A tryptophan on a loop of the target, a bacterial R3H domain-containing protein, is the most distinctive residue of this site. Two phenylalanines on the preceding helix extend its aromatic surface, and charged residues lie around them. The binder is an antibody Fv with a heavy chain (HC) and a light chain (LC), each numbered sequentially. Every structure and binding outcome here comes from computation, and nothing has been measured.

Target sequence: MEEKVTKTAEEILVKILTLLGLEFKIESVPKEDCGKEWIEFQITTPEPGFIIGYHGQTLRDLEFLVNLAVFRKIGQWARIVLNVGEYQERRENFLKTLALKTAEKAKFLKEPIALSPMPGKERRIVHLALQEDSAVKTESAGEGEKRKVVIYPNNSSLPTN

Starting design: VH: QVQLVQSGAEVKKPGASVKVSCKASGYTFTDDVINWMRQAPGQGLEWMGWIWPKERTATYADKFQGRVTFTLDTSISTAYMELSRLRSDDTAVYYCARLDLQRVYMAYWGQGTLVTVSS VL: DVVMTQSPLSLPVTLGQPASISCRSSQSYDREWWSLLLHWYLQKPGQSPQLLIYLLSNRYSGVPDRFSGSGSGTDFTLKISRVEAEDVGVYYCMQMFMNSFTFGQGTKLEIK

The two are predicted to dock like this:
Amino acid sequence: MEEKVTKTAEEILVKILTLLGLEFKIESVPKEDCGKEWIEFQITTPEPGFIIGYHGQTLRDLEFLVNLAVFRKIGQWARIVLNVGEYQERRENFLKTLALKTAEKAKFLKEPIALSPMPGKERRIVHLALQEDSAVKTESAGEGEKRKVVIYPNNSSLPTN
Amino acid sequence: QVQLVQSGAEVKKPGASVKVSCKASGYTFTDDVINWMRQAPGQGLEWMGWIWPKERTATYADKFQGRVTFTLDTSISTAYMELSRLRSDDTAVYYCARLDLQRVYMAYWGQGTLVTVSS
Amino acid sequence: DVVMTQSPLSLPVTLGQPASISCRSSQSYDREWWSLLLHWYLQKPGQSPQLLIYLLSNRYSGVPDRFSGSGSGTDFTLKISRVEAEDVGVYYCMQMFMNSFTFGQGTKLEIK
């Protein structure tokens, strides 16, 4: 029953998101807390605002619709929770973590490390995450869509000045 | 027109069983859920559980688990509720009702079946 | 188990006056949309229950617009703007939650 519920909910959610013309990824995770069980779908999309809506209204309606559609197919209510992580916030946290880890790697190896190309707003996040680390310097390099952040350790082993 | 017609009144002794029928018409029997409720004299409505004819899946309210059984005869669009080990406090009017899965409400109820349990 | 508590249990009303019946769920909802699955029924003397309000605030077909339903969280209200003689009977709220339904105790509306 639980596997049938998860598969049914997934098919319904995929169908709805596809019909809305959205790009998305979904991941289902069974959850349990204090004897309550639910199935959580994490939705990742470039434009989470379309799914979240005004004050989260669209997400709540979508969640109700999915639960209702599962109820109609199964004849029993399941507990299905939809989450849309803020794409911007998750991307910022990822970039901050990447910057910190890459800076430590650059210091250990004593050589500069370049991050993959990214937009100017994202490069700024990386620069800010490392601005208080006196053991590195960061610079943007490259042009247009190839523009990227390079992290320089102050103890570089590269020759010259 | 949607209609639910229940079997007639019954008088039973304590310890016996009773089986109430609910014949549905005017809709596709397998599309929707049949609920069972009861109402003791002068008391409120009490939900006993439901059965979905399409999947033959039943859910019973905790109070009735182990004493109530829901069954079906889909060939005649009929649902049955059987309550066993009857007690005097099982004296009630028993109702079936159609839960419309599309609209999520119960608008059509049977006429009720009085079951009297007395020595 | 969910308990639905109605207030008042007895409601004598003068014809033409407003009436209000409250219903409170004991369940702390983990998802806001569970509140939508609340319905109201009227059982007139000698009759089967009839649906008045479904999904919190929607009037069933043929129900006069003097009936309205509302609520948020675990608190729900049925209002009758002007009580008529045909409104006599017992009113029930019903909450659908997970795989069960729960009725309130009933509120008997009578004309003074």

At the start, LC Trp33, Trp34, Leu37 and Met96 surround target Trp77, while HC Trp50, Leu99 and Leu101 meet target Phe71. LC Asp30, Arg31 and Glu32 form salt bridges with target Arg79, Glu63 and Arg60, respectively. Each round is compared with the baseline, the best design up to that point.

## Round 1: LC W33M

LC W33M, in CDR-L1, reduces predicted binding. The tryptophan hydrogen-bonds to target Glu63 and lies against that residue as well as Phe64, Asn67 and Trp77. Methionine has neither the broad ring nor its NH donor, which may explain the loss, although the variant cannot be placed reliably on the target. The starting design remains the baseline.

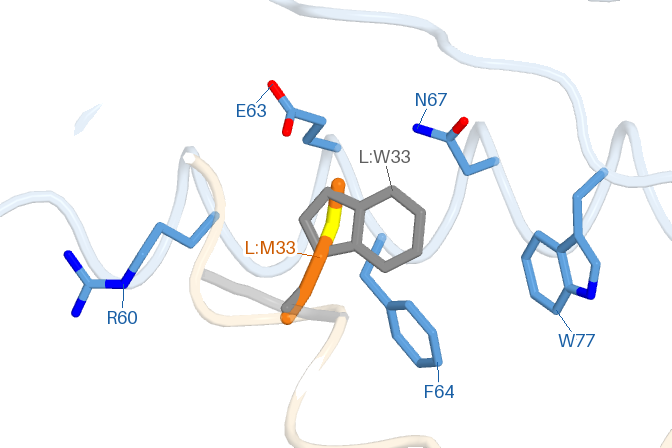
LC W33M is overlaid on the earlier pose, with the old side chain in gray, the new one in orange, and target Arg60, Glu63, Phe64, Asn67 and Trp77 in blue. Throughout, dashed lines are the polar contacts of just the one model drawn; a bond that most other predictions lack is treated as absent in the text.

## Round 2: HC L101P + LC N99F

The pair HC L101P + LC N99F ranks lower. In the baseline, HC Leu101 in CDR-H3 touches target Phe71, while LC Asn99 in CDR-L3 rests on target Gln76 and hydrogen-bonds to the Trp77 backbone. Proline could distort its loop, and phenylalanine cannot supply that hydrogen bond. With two changes and an uncertain pose, the cost cannot be assigned to either, and both are dropped.

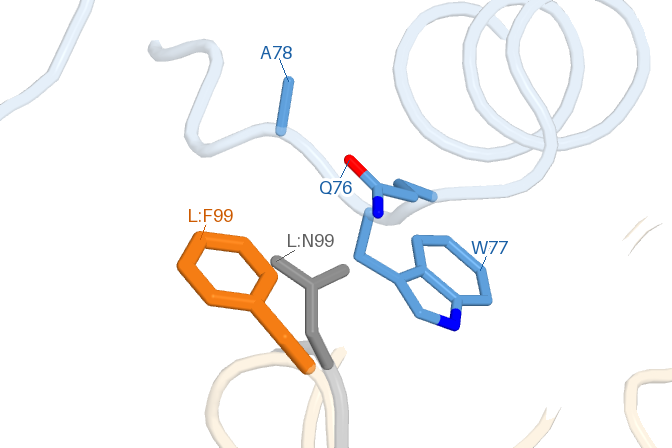
LC N99F is overlaid on the earlier pose beside target Gln76, Trp77 and Ala78.

## Round 3: HC W52N + LC M98W

Predicted binding is improved by HC W52N + LC M98W. In CDR-H2, Trp52 lies across target Lys73, Ile74 and Gly75, whereas the smaller asparagine hydrogen-bonds to the Ile74 backbone. LC Trp98 keeps the methionine's contact with target Arg79 and also reaches Trp77.

The surroundings shift too. Target Phe71 gains HC Val104 and LC Met96 as partners but loses HC Leu99, and the hydrogen bond from HC Thr59 to target Gln76 disappears. Both changes enter the baseline, though this round alone cannot divide the credit.

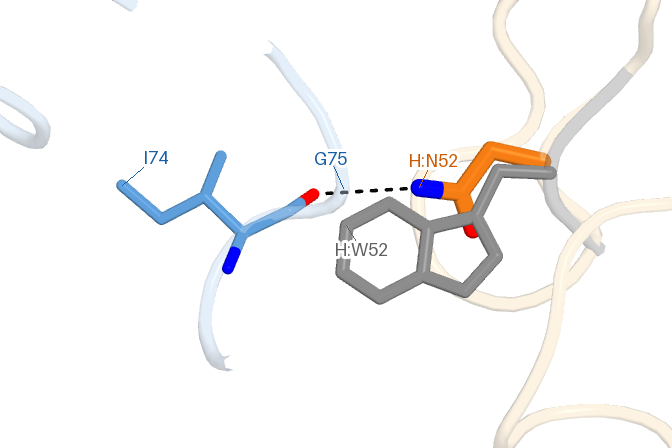
HC W52N is shown beside target Ile74 and Gly75, with the old binder overlaid on the new pose.

## Round 4: HC N52W

Restoring the tryptophan with HC N52W greatly reduces predicted binding. The asparagine that bonds to the target Ile74 backbone is gone, and no dependable pose emerges. Because LC Trp98 stays in place, this comparison isolates HC position 52 and points to asparagine as the source of the previous gain. A compact polar group seems to suit this end of the target helix better than a bulky ring, and HC Asn52 is retained.

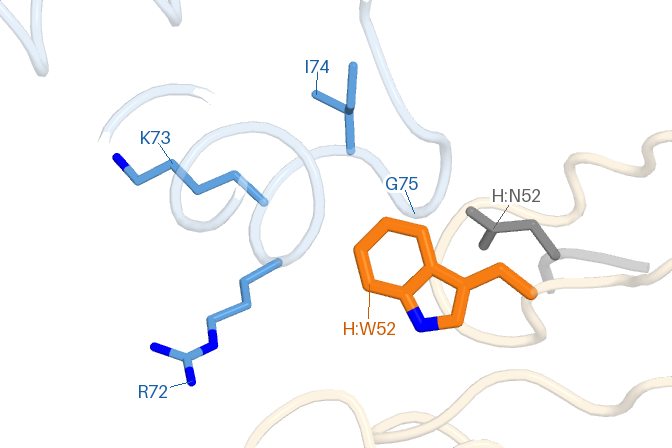
HC N52W appears with target Arg72, Lys73, Ile74 and Gly75.

## Round 5: LC M96F

LC M96F, in CDR-L3, is predicted to stabilize the complex. Both side chains touch target Phe71 and Trp77, so the gain plausibly comes from a better fit of a rigid ring between two aromatic partners. Nearby, LC Leu37 gains contact with target Phe64 and LC Asn99 with target Trp77, while HC Gln102 gives up its hydrogen bonding to target Arg72. The phenylalanine is carried forward.

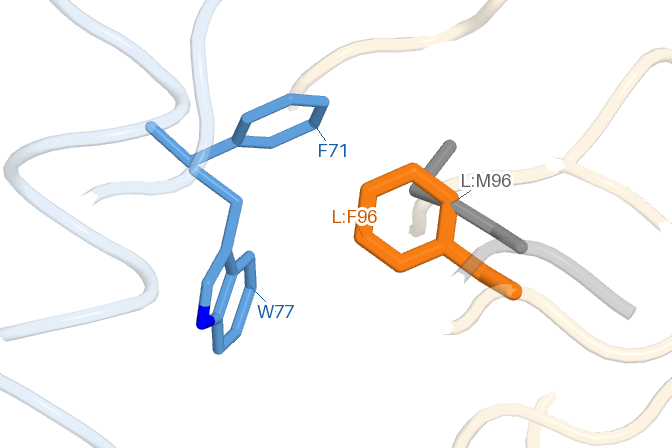
LC M96F is shown with target Phe71 and Trp77.

## Round 6: HC V33H

With HC V33H, in CDR-H1, the design ranks higher. Valine makes no lasting contact with the target, but histidine reaches target Gly75 and hydrogen-bonds to its backbone. Glycine has no side chain to shield its main chain, which probably makes it accessible to a polar ring.

HC Asn52 loses its bond to target Ile74, while LC Trp33 gains one to target Glu63 and LC Arg31 picks up contact with target Val81. The histidine joins the baseline.

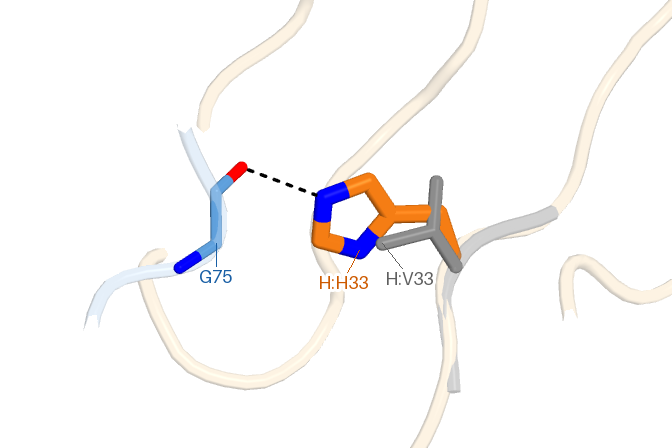
HC V33H is shown beside target Gly75, with the old binder overlaid on the new pose.

## Round 7: LC N99L

LC N99L is predicted to destabilize the complex severely. The asparagine sits against target Gln76 and Trp77 and bonds to the Trp77 backbone. Leucine is similar in size but nonpolar, so losing the amide is the likely cause, although the variant's pose is too uncertain to confirm this. The baseline keeps asparagine.

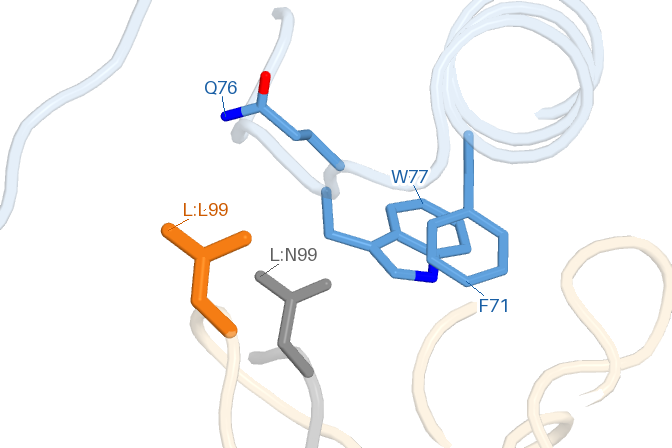
LC N99L appears with target Phe71, Gln76 and Trp77.

## Round 8: LC W98M

Returning to methionine with LC W98M improves predicted binding. The tryptophan spans target Trp77, Ala78 and Arg79, whereas methionine touches only Arg79, so the contacts do not explain the gain. The result does fit the view that HC Asn52 drives the improvement in round 3, and it shows why paired changes are worth separating. LC Met98 goes forward.

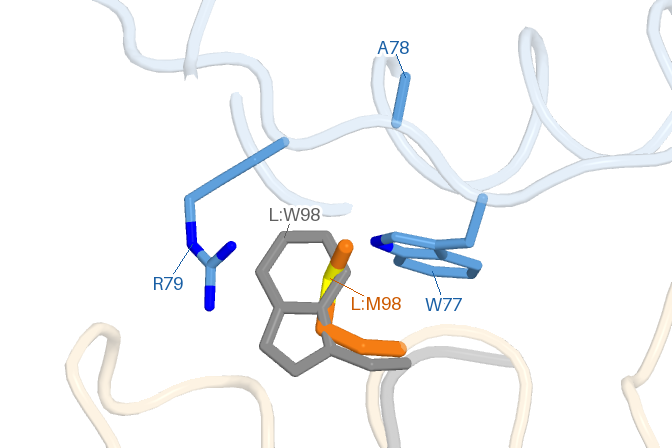
LC W98M is shown with target Trp77, Ala78 and Arg79.

## Round 9: HC T59S

Predicted binding is essentially unchanged by HC T59S. This CDR-H2 threonine only grazes target Gln76, and serine has no persistent partner on the target. The methyl group that distinguishes them appears to contribute little, and the baseline stays as it is.

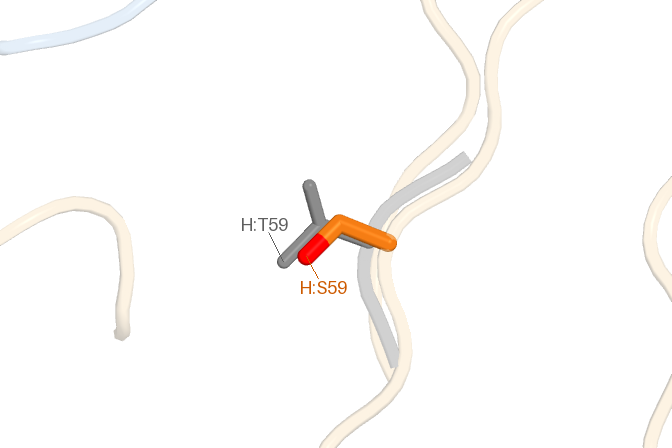
HC T59S is shown with the old binder overlaid on the new pose and no target residue close enough to draw.

## Round 10: HC T59E

HC T59E ranks about level with the baseline. The longer glutamate turns a marginal contact with target Gln76 into a hydrogen bond. The cost of desolvating and ordering a flexible, charged side chain may cancel what that bond provides. Threonine is kept.

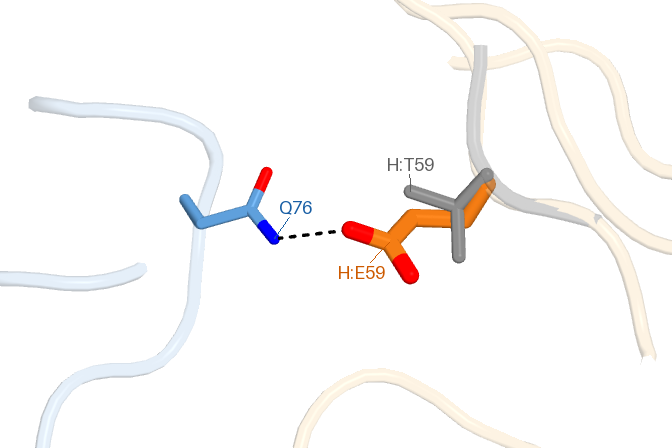
HC T59E is shown beside target Gln76, with the old binder overlaid on the new pose.

## Round 11: HC H33W

HC H33W sharply reduces predicted binding. Tryptophan still touches target Gly75 and adds contact with Phe71, but the hydrogen bond to the Gly75 backbone is lost, and HC Leu99 no longer meets target Phe71. Both the smaller valine and the larger tryptophan lack that bond and rank below histidine, which suggests that a well-placed polar group matters more here than bulk. HC His33 stays.

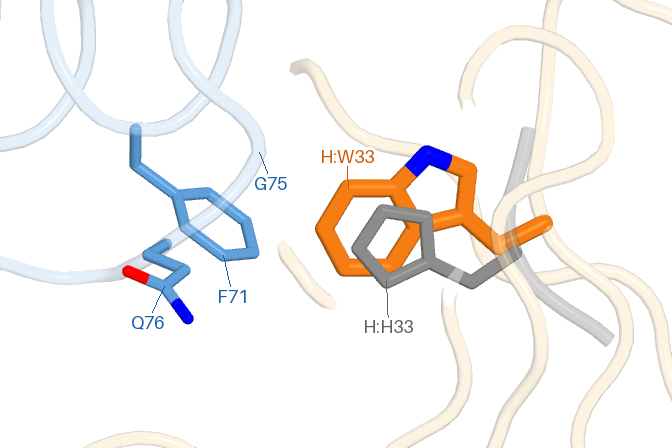
HC H33W appears with target Phe71, Gly75 and Gln76.

## Round 12: HC N52D + LC N99H

Combining HC N52D + LC N99H gives a design that ranks far lower. In the baseline, HC Asn52 now just brushes target Ile74 and Gly75, while LC Asn99 holds its bond to the target Trp77 backbone. Aspartate might bring negative charge near backbone carbonyls, and histidine may not reproduce the amide's bonding geometry. The modelled pose is unreliable and neither change is isolated, so both explanations are tentative. Both asparagines remain.

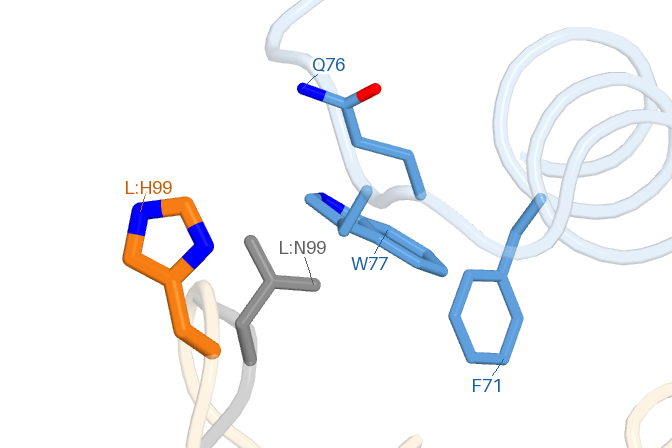
LC N99H is shown with target Phe71, Gln76 and Trp77.

## Round 13: HC E55Y + LC F96L

HC E55Y + LC F96L is predicted to destabilize the complex markedly. In CDR-H2, Glu55 hardly reaches target Lys4, whereas tyrosine hydrogen-bonds to it and leans on target Ile74. LC Leu96 keeps the phenylalanine's contact with target Trp77 but not with Phe71.

HC Leu99 also parts from target Phe71, and target Arg72 exchanges contact with HC Leu101 for a hydrogen bond to the HC Gln102 backbone. Poorer coverage of target Phe71 is a plausible cause, but the tyrosine could also be responsible. Neither change is adopted.

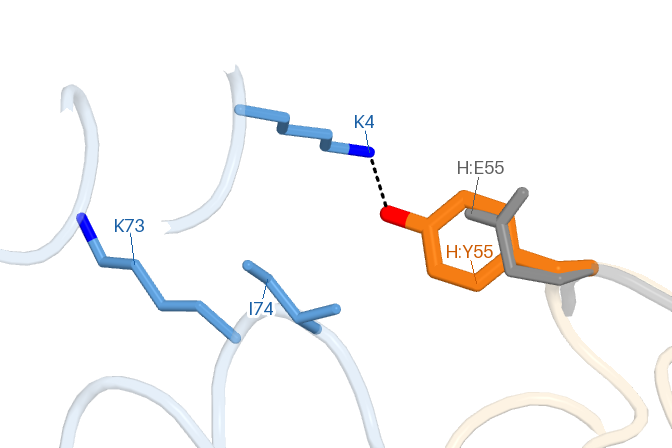
HC E55Y is shown near target Lys4, Lys73 and Ile74, with the old binder overlaid on the new pose.

## Round 14: LC L37A

Predicted binding is much reduced by LC L37A, in CDR-L1. Leucine bridges target Phe64 and Trp77, while alanine only skims Phe64. LC Trp34 loses its contact with target Trp77 as well. The shorter side chain probably leaves a gap in the hydrophobic cluster, which added contact between LC Arg31 and target Glu63 does not offset. Leucine is retained.

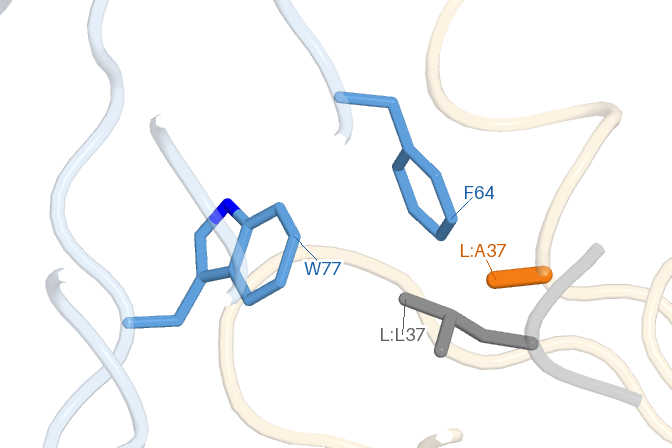
LC L37A appears with target Phe64 and Trp77.

## Round 15: LC N99V

The LC N99V variant ranks far lower. Valine's side chain cannot replace the asparagine's hydrogen bond to the target Trp77 backbone, and the prediction settles on no trustworthy arrangement. As with leucine, the likely problem is a nonpolar group facing a polar stretch of main chain. The change is discarded.

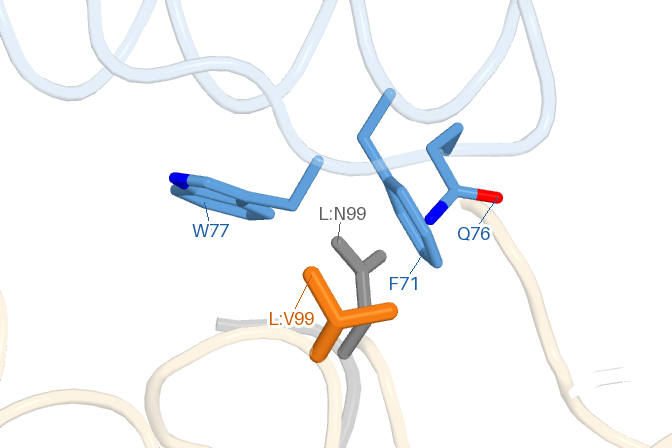
LC N99V is overlaid on the earlier pose beside target Phe71, Gln76 and Trp77.

## The resulting design

The best design overall is the baseline set in round 8, which differs from the start by HC V33H + HC W52N + LC M96F. It ranks far higher than the starting design, and its interface is predicted with confidence.

Final design: VH: QVQLVQSGAEVKKPGASVKVSCKASGYTFTDDHINWMRQAPGQGLEWMGWINPKERTATYADKFQGRVTFTLDTSISTAYMELSRLRSDDTAVYYCARLDLQRVYMAYWGQGTLVTVSS VL: DVVMTQSPLSLPVTLGQPASISCRSSQSYDREWWSLLLHWYLQKPGQSPQLLIYLLSNRYSGVPDRFSGSGSGTDFTLKISRVEAEDVGVYYCMQFFMNSFTFGQGTKLEIK

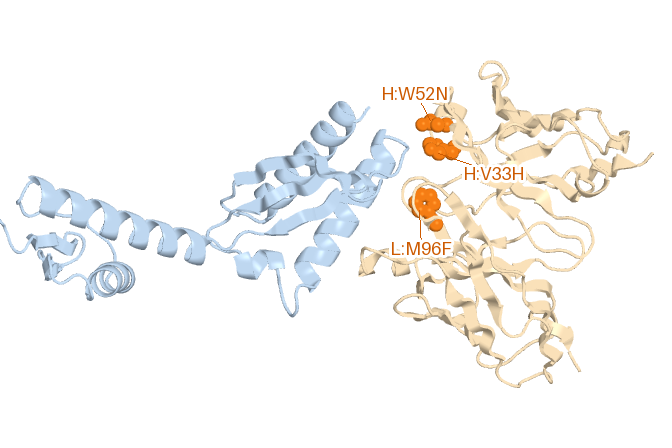
The whole final complex is shown with the target in pale blue, the binder in pale orange, and the side chains that differ from the start as orange spheres.

## What this target wants from a binder

The predictions favor close hydrophobic coverage of target Phe64, Phe71 and Trp77. That means tryptophan at LC 33, a full-sized aliphatic side chain such as leucine at LC 37, and phenylalanine at LC 96. HC Trp50, Leu99, Leu101 and Val104 complete the packing around target Phe71, and LC Asp30, Arg31 and Glu32 match the charged rim, although none of these is varied on its own.

Along the target backbone from Ile74 to Trp77, the predictions favor compact polar side chains: histidine at HC 33 for target Gly75, asparagine at LC 99 for target Trp77, and asparagine over tryptophan at HC 52. Methionine is preferred to tryptophan at LC 98, while HC 59 accepts threonine, serine or glutamate about equally.

The changes to avoid are nonpolar residues at LC 99, tryptophan at HC 33 or HC 52, and trimming LC Trp33 or Leu37. An extra modelled contact does not by itself improve predicted binding, so keep the backbone hydrogen bonds and the aromatic cluster intact before reaching for more surface.